A tyrosine on a strand of the target, an iron-binding protein from Alcaligenaceae, lay amid the surface covered by an 81-residue minibinder. The binder met this surface mainly through its first and fourth helices. All structures and binding effects described here were inferred by computation, not observed in experiments.

Target sequence: MRYNAQVESYFKQPEHAGVIAIATAKAGSALAGSVQEGAAIKLSLGVDESGVIQQARFQAYGCGATIAAAEYACRWAEGKPVEQLASLTSAELMQALDLPAVKLHSAILAVEVLRDAGSKIVPSQGE

Starting binder sequence: DKRKESIAFFNNAMELSKSPPDAKKIIKKIKKAVKDKKLKKALDKVIDKVKDDPDFEDFDKVTESLSKLYKKYYPKYFDNQ

Structure prediction before any mutation:
Amino acid sequence: MRYNAQVESYFKQPEHAGVIAIATAKAGSALAGSVQEGAAIKLSLGVDESGVIQQARFQAYGCGATIAAAEYACRWAEGKPVEQLASLTSAELMQALDLPAVKLHSAILAVEVLRDAGSKIVPSQGE
Amino acid sequence: DKRKESIAFFNNAMELSKSPPDAKKIIKKIKKAVKDKKLKKALDKVIDKVKDDPDFEDFDKVTESLSKLYKKYYPKYFDNQ
Repeated sequence: MRYNAQVESYFKQPEHAGVIAIATAKAGSALAGSVQEGAAIKLSLGVDESGVIQQARFQAYGCGATIAAAEYACRWAEGKPVEQLASLTSAELMQALDLPAVKLHSAILAVEVLRDAGSKIVPSQGE
Repeated sequence: DKRKESIAFFNNAMELSKSPPDAKKIIKKIKKAVKDKKLKKALDKVIDKVKDDPDFEDFDKVTESLSKLYKKYYPKYFDNQ
């Protein structure tokens, strides 16, 4: 096994795997992929009144790269305004995790589901 | 019925991300939720291949096997997309 320590940790102990645990002013979620396609990610976002992501969580089925990619996306998203979610690219994710090219689908799926979850957030009070 | 089984399969498969080292436990839950005897036997074979602390490649083989079984036994159920 030749994955770096970050990818190993994200795969074996994905701290953001699960469901949203705190109440937030806004929330959204999305599902991309399927078990039949070999990879699926459900990603949930909890967002405060100012539009900043307070909590990101995921459930995923797929290879270890899929789990690691989803964990990375959640970590990257927390602390960011929702409108910034479109700036994460699959190329950036692949580079950050040093994933081999054959795992590009995992990165694409993670970026797509993150953007989709952001688009489904219920508007906050005071917008 | 087959729709309920496909949903249970999917929901348990999605739990793999919560604790990848517990893959064997998760697959046993899938086996319990499905009714087809041939599928149960195929899931037993997958369980036998699971290592106690699977690395990326070990885990990839498990998920590939599960995906093939899901496609074979529930080919028209994409409700969980």

The first variant, Asp55 to Glu in a binder loop, matched the starting design in predicted binding. Aspartate had only grazed target Phe11, and the longer glutamate brought its negative charge near target Glu8, an unpromising pairing that carried no evident cost. The starting sequence remained the working design.

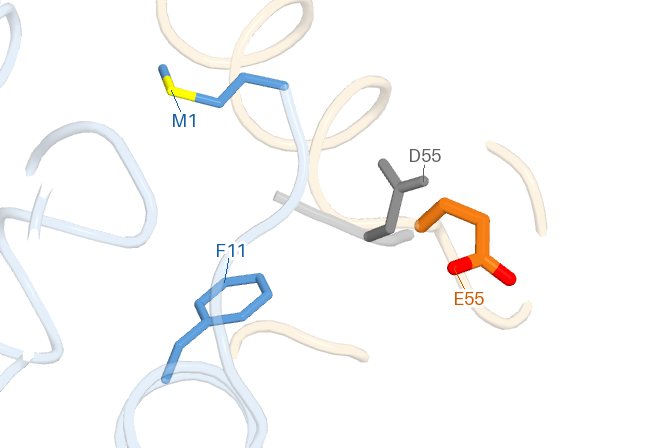
Asp55 to Glu is shown with target Met1 and Phe11, the old side chain in gray, the new in orange and the target residues in blue. Here and below, any dashes link polar atoms that lie close in one sampled model; some don't hold up in repeat predictions, and the text doesn't count them.

When Phe56 to Pro and Phe59 to Trp were introduced together in helix 4, the modelled complex was tighter. Proline kept contact with target Tyr3, Glu8 and Phe11 but gave up Val7, Gly64 and Ala65. Tryptophan stayed against target Phe11 and Cys63, lost Ile67 in this model, and hydrogen-bonded to the backbone of Gly62, which phenylalanine's side chain cannot do. Binder Glu57 and Asp60 also gained contact with target Tyr3. Neither mutation could be credited alone, and both were carried forward.

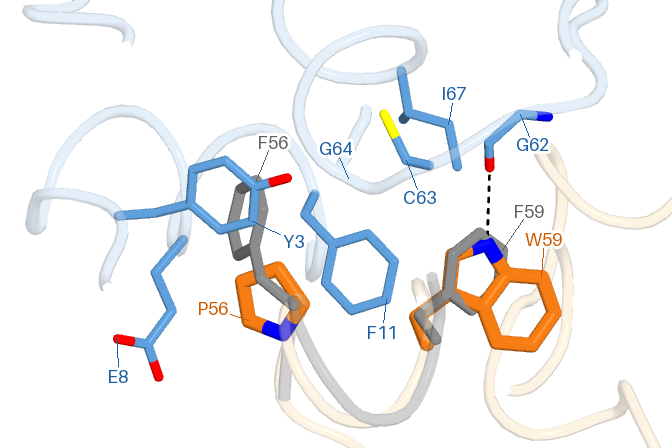
Phe56 to Pro and Phe59 to Trp are shown with target Tyr3, Phe11, Gly62 and their neighbours.

Thr63 to Ile, in helix 4, strengthened predicted binding. Both residues lay against target Tyr61 and Gly62 and hydrogen-bonded to that tyrosine through their own backbone, while binder Ser67 lost a bond to the backbone of target Val35. No new partner explained the gain, but the larger, nonpolar isoleucine may have covered the aromatic ring better. It joined the working design.

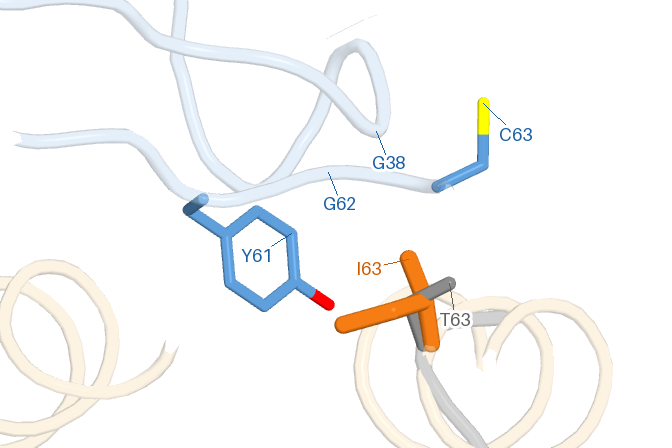
Thr63 to Ile is shown with target Gly38, Tyr61, Gly62 and Cys63.

A variant combining Pro56 to Asn with Trp59 to Phe was built from the working design and was predicted to be the weaker binder. Asparagine bonded to the backbone of target Met1 but left Glu8, and phenylalanine kept the packing at position 59 without the bond to target Gly62. Binder Asp60 also stopped resting on target Tyr3. The losses apparently outweighed the new bond, and Pro56 and Trp59 stayed.

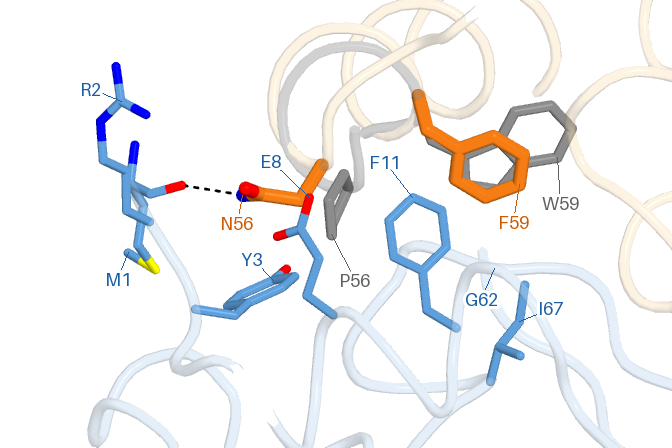
Pro56 to Asn and Trp59 to Phe are shown with target residues including Met1, Tyr3, Phe11 and Gly62.

With Ser67 changed to Asn in helix 4, computed binding stayed put. Asparagine preserved serine's hydrogen bonds to target Tyr61 and added packing against it. Elsewhere, binder Ser17 and Ile63 lost backbone bonds to target Ala60 and Tyr61, respectively, and binder Lys71 left target Gln36. Gains and losses may have cancelled, and serine was kept.

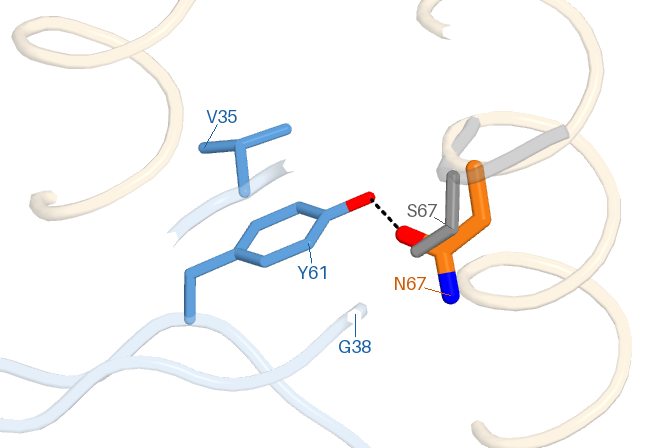
Ser67 to Asn is shown with target Val35, Gly38 and Tyr61.

Relative to the working design, Phe10 to Val in helix 1 made the predicted interaction stronger. Phenylalanine had touched target Leu31 and Val35, whereas valine reached only Val35, and binder Met14 lost contact with target Ile41. These losses did not explain the improvement, though a smaller side chain may have let the helix settle more comfortably. Val10 was carried forward.

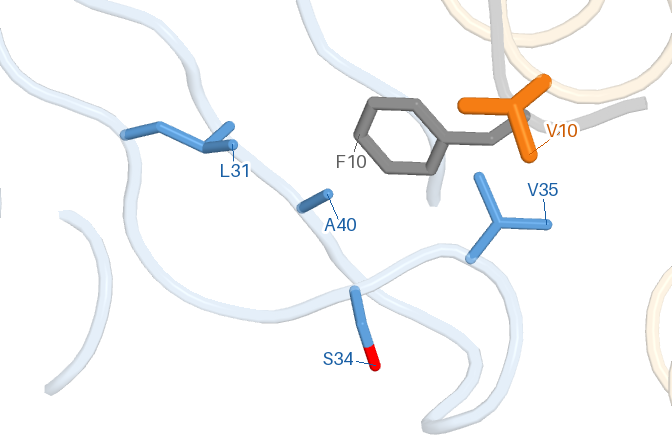
Phe10 to Val is shown with target Leu31, Ser34, Val35 and Ala40.

Ala13 to Val, also in helix 1, came out level with the working design in the predictions. Valine retained alanine's contact with target Tyr61 and reached Val35 as well. There seemed to be room for the extra bulk but no reward for it, so alanine stayed.

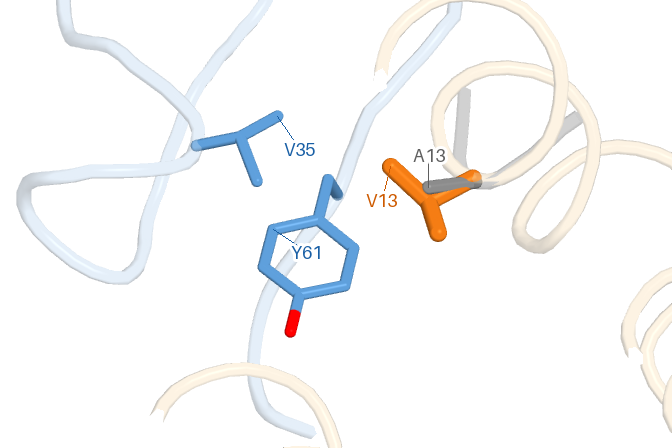
Ala13 to Val is shown with target Val35 and Tyr61.

When Asp60 to Gln was introduced in helix 4, the modelled complex was no tighter or looser. Aspartate had formed a salt bridge with target Lys103, hydrogen-bonded to Tyr3 and the Gly64 backbone, and packed against Tyr3 and Cys63. Neutral glutamine made only a hydrogen bond to that lysine. The contacts did not explain why so much could be spared, and Asp60 was retained.

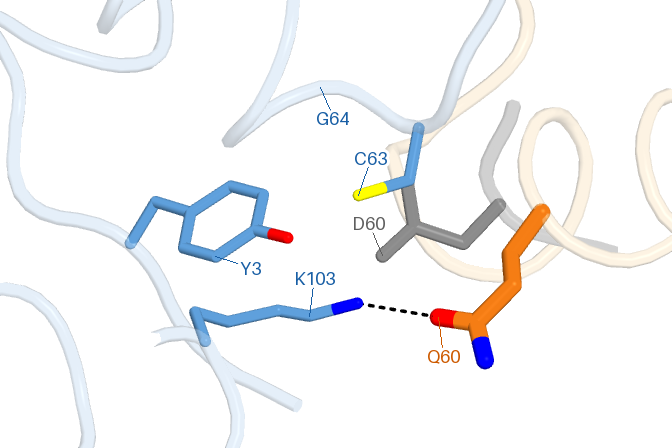
Asp60 to Gln is shown with target Tyr3, Cys63, Gly64 and Lys103.

Asp53 to Glu, in a binder loop, left predicted binding unchanged. The salt bridge to target Lys12 disappeared, and glutamate found no lasting partner. Charge pairs exposed to water often contribute little, which may have applied here. The working design kept aspartate.

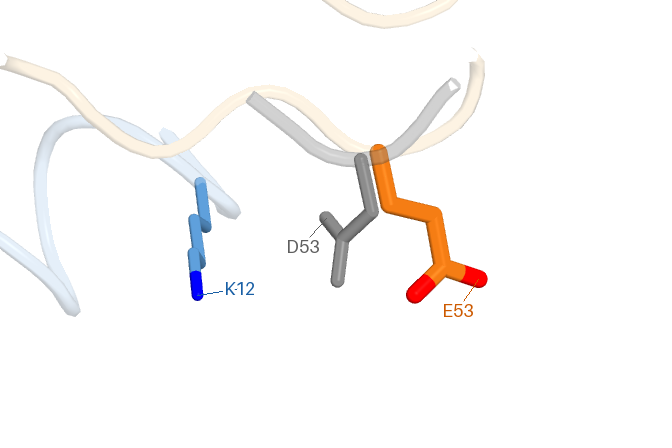
Asp53 to Glu is shown with target Lys12.

The Ile63 to Thr variant, which restored the starting residue, was computed to bind more weakly than the working design. Contacts with target Tyr61 and Gly62 were again alike, and binder Met14 regained target Ile41. The exchange had now favored isoleucine in both directions, supporting the inference that nonpolar bulk suited this spot. Ile63 stayed.

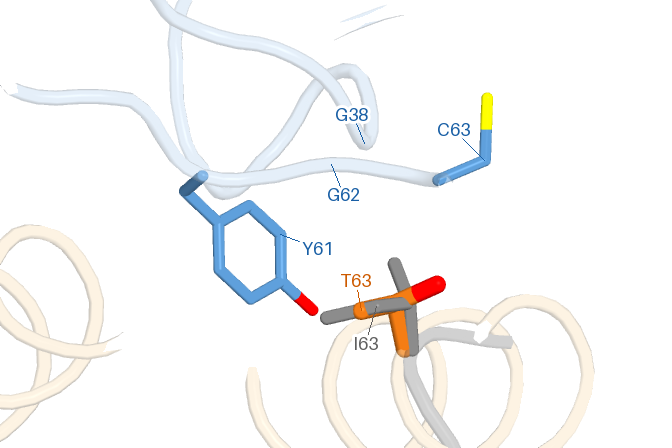
Ile63 to Thr is shown with target Gly38, Tyr61, Gly62 and Cys63.

With Asp55 changed to Ala, expected binding held steady. The loop aspartate had merely brushed target Glu8, Phe11 and Lys12, and alanine skimmed the latter two. Like the earlier glutamate, this suggested a peripheral position where charge mattered little. The mutation was not adopted.

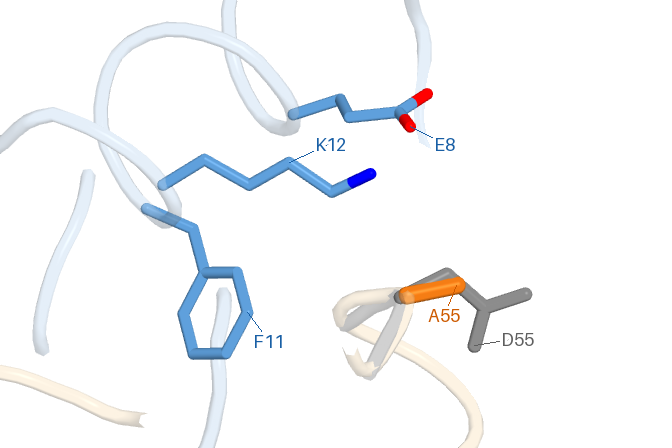
Asp55 to Ala is shown with target Glu8, Phe11 and Lys12.

Compared with the working design, Phe78 to Ala made the predicted interaction neither stronger nor weaker. This loop phenylalanine had touched target Gln36 in the starting model but by now had no stable contact, while alanine lay against Gln36. The ring appeared dispensable for binding, though it was left in place.

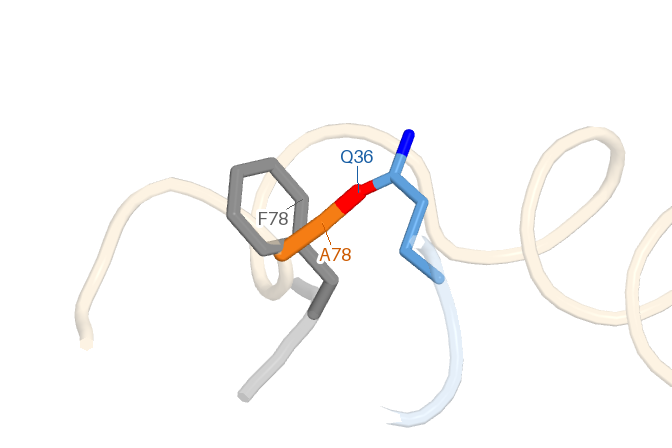
Phe78 to Ala is shown with target Gln36.

Leu16 to Tyr, in helix 1, underperformed the working design in predicted binding. Leucine had rested on target Tyr61, but tyrosine lay against Phe11 and Ile67 instead, and binder Ser17 and Trp59 both lost target Ile67. The larger ring probably crowded its neighbours while abandoning a useful contact. Leucine was kept.

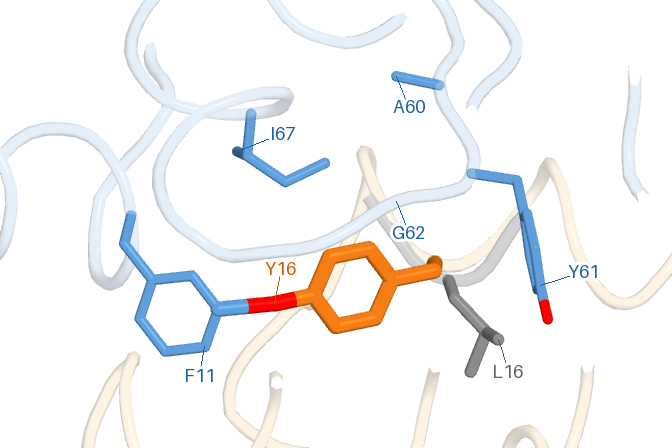
Leu16 to Tyr is shown with target Phe11, Ala60, Tyr61, Gly62 and Ile67.

When Pro56 to Phe and Trp59 to Phe were introduced together, the modelled complex was weaker. Phe56 added contact with target Val7 and Gly64, but Phe59 lacked the bond to target Gly62, and binder Glu57 and Asp60 lost their hydrogen bonds with target Tyr3. Both variants that removed Trp59 had fared worse, consistent with a useful bond from its ring NH, but both had also removed Pro56. The pair was retained, with the credit still shared.

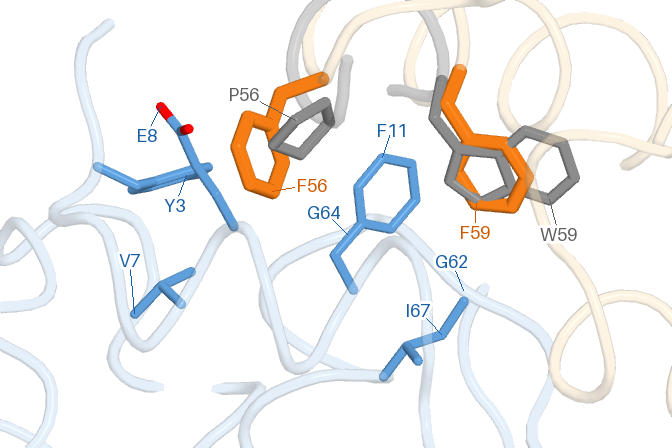
Pro56 to Phe and Trp59 to Phe are shown with target residues including Tyr3, Val7, Phe11 and Gly62.

With Pro20 changed to Arg in the loop after helix 1, predicted binding went down. Proline had simply leaned on target Phe11, whereas arginine packed against Phe11 and Lys12 and bonded to their backbones. The added contacts did not account for the decline; lost loop rigidity or a positive charge near that lysine might have contributed. Proline stayed.

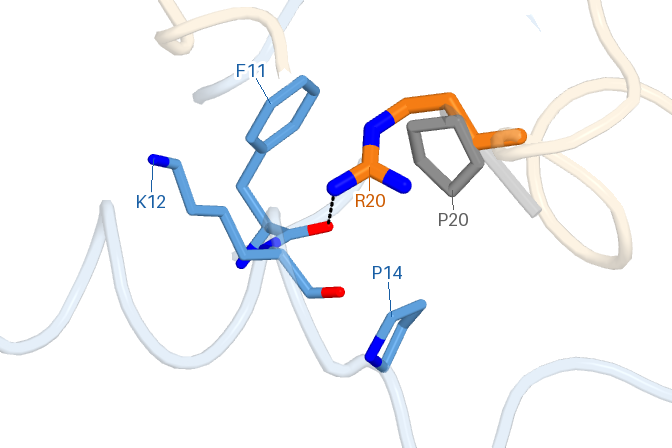
Pro20 to Arg is shown with target Phe11, Lys12 and Pro14.

A variant pairing Pro20 to Trp with Asp79 to Lys was predicted to bind about as well as the working design. Tryptophan extended proline's packing on target Phe11 to Lys12 and Ile67 and bonded to the Phe11 backbone, while binder Ser17 and Trp59 lost target Ile67. Binder position 79, in a loop, had no lasting target contact with either side chain. Proline therefore seemed replaceable, although the second mutation clouded that reading. Neither was adopted.

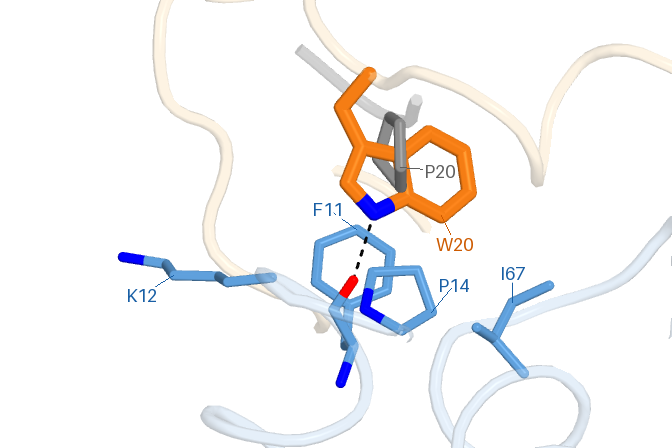
Pro20 to Trp is shown with target Phe11, Lys12, Pro14 and Ile67.

The best design overall carried Phe10 to Val, Phe56 to Pro, Phe59 to Trp and Thr63 to Ile. It was predicted to bind far better than the starting design, and its interface was modelled with confidence.

Final binder sequence: DKRKESIAFVNNAMELSKSPPDAKKIIKKIKKAVKDKKLKKALDKVIDKVKDDPDPEDWDKVIESLSKLYKKYYPKYFDNQ

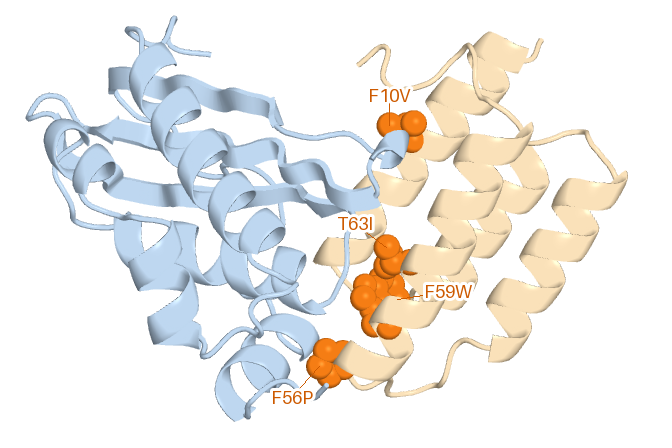
The whole final complex is shown with the target in pale blue, the binder in pale orange and the side chains that differ from the start as orange spheres.

Taken together, the predictions favored a largely nonpolar surround for target Tyr61, built from binder Ala13, Met14, Leu16, Ile63 and Leu66, with Ser67 supplying hydrogen bonds. The clearest preference there was for isoleucine over threonine at 63. Beside target Val35, compact valine served better than phenylalanine at binder position 10. Against target Tyr3, Phe11 and Gly62, the favored pairing was proline at 56 with tryptophan at 59, an aromatic able to donate a hydrogen bond to the target backbone.

The predictions argued against replacing that pair, putting tyrosine at binder position 16 or putting arginine at 20. They were indifferent to the changes tried at the binder's acidic positions 53, 55 and 60, even when a salt bridge was lost. On this target, they favored well-fitted side chains around Tyr61 and Phe11 over simply adding contacts.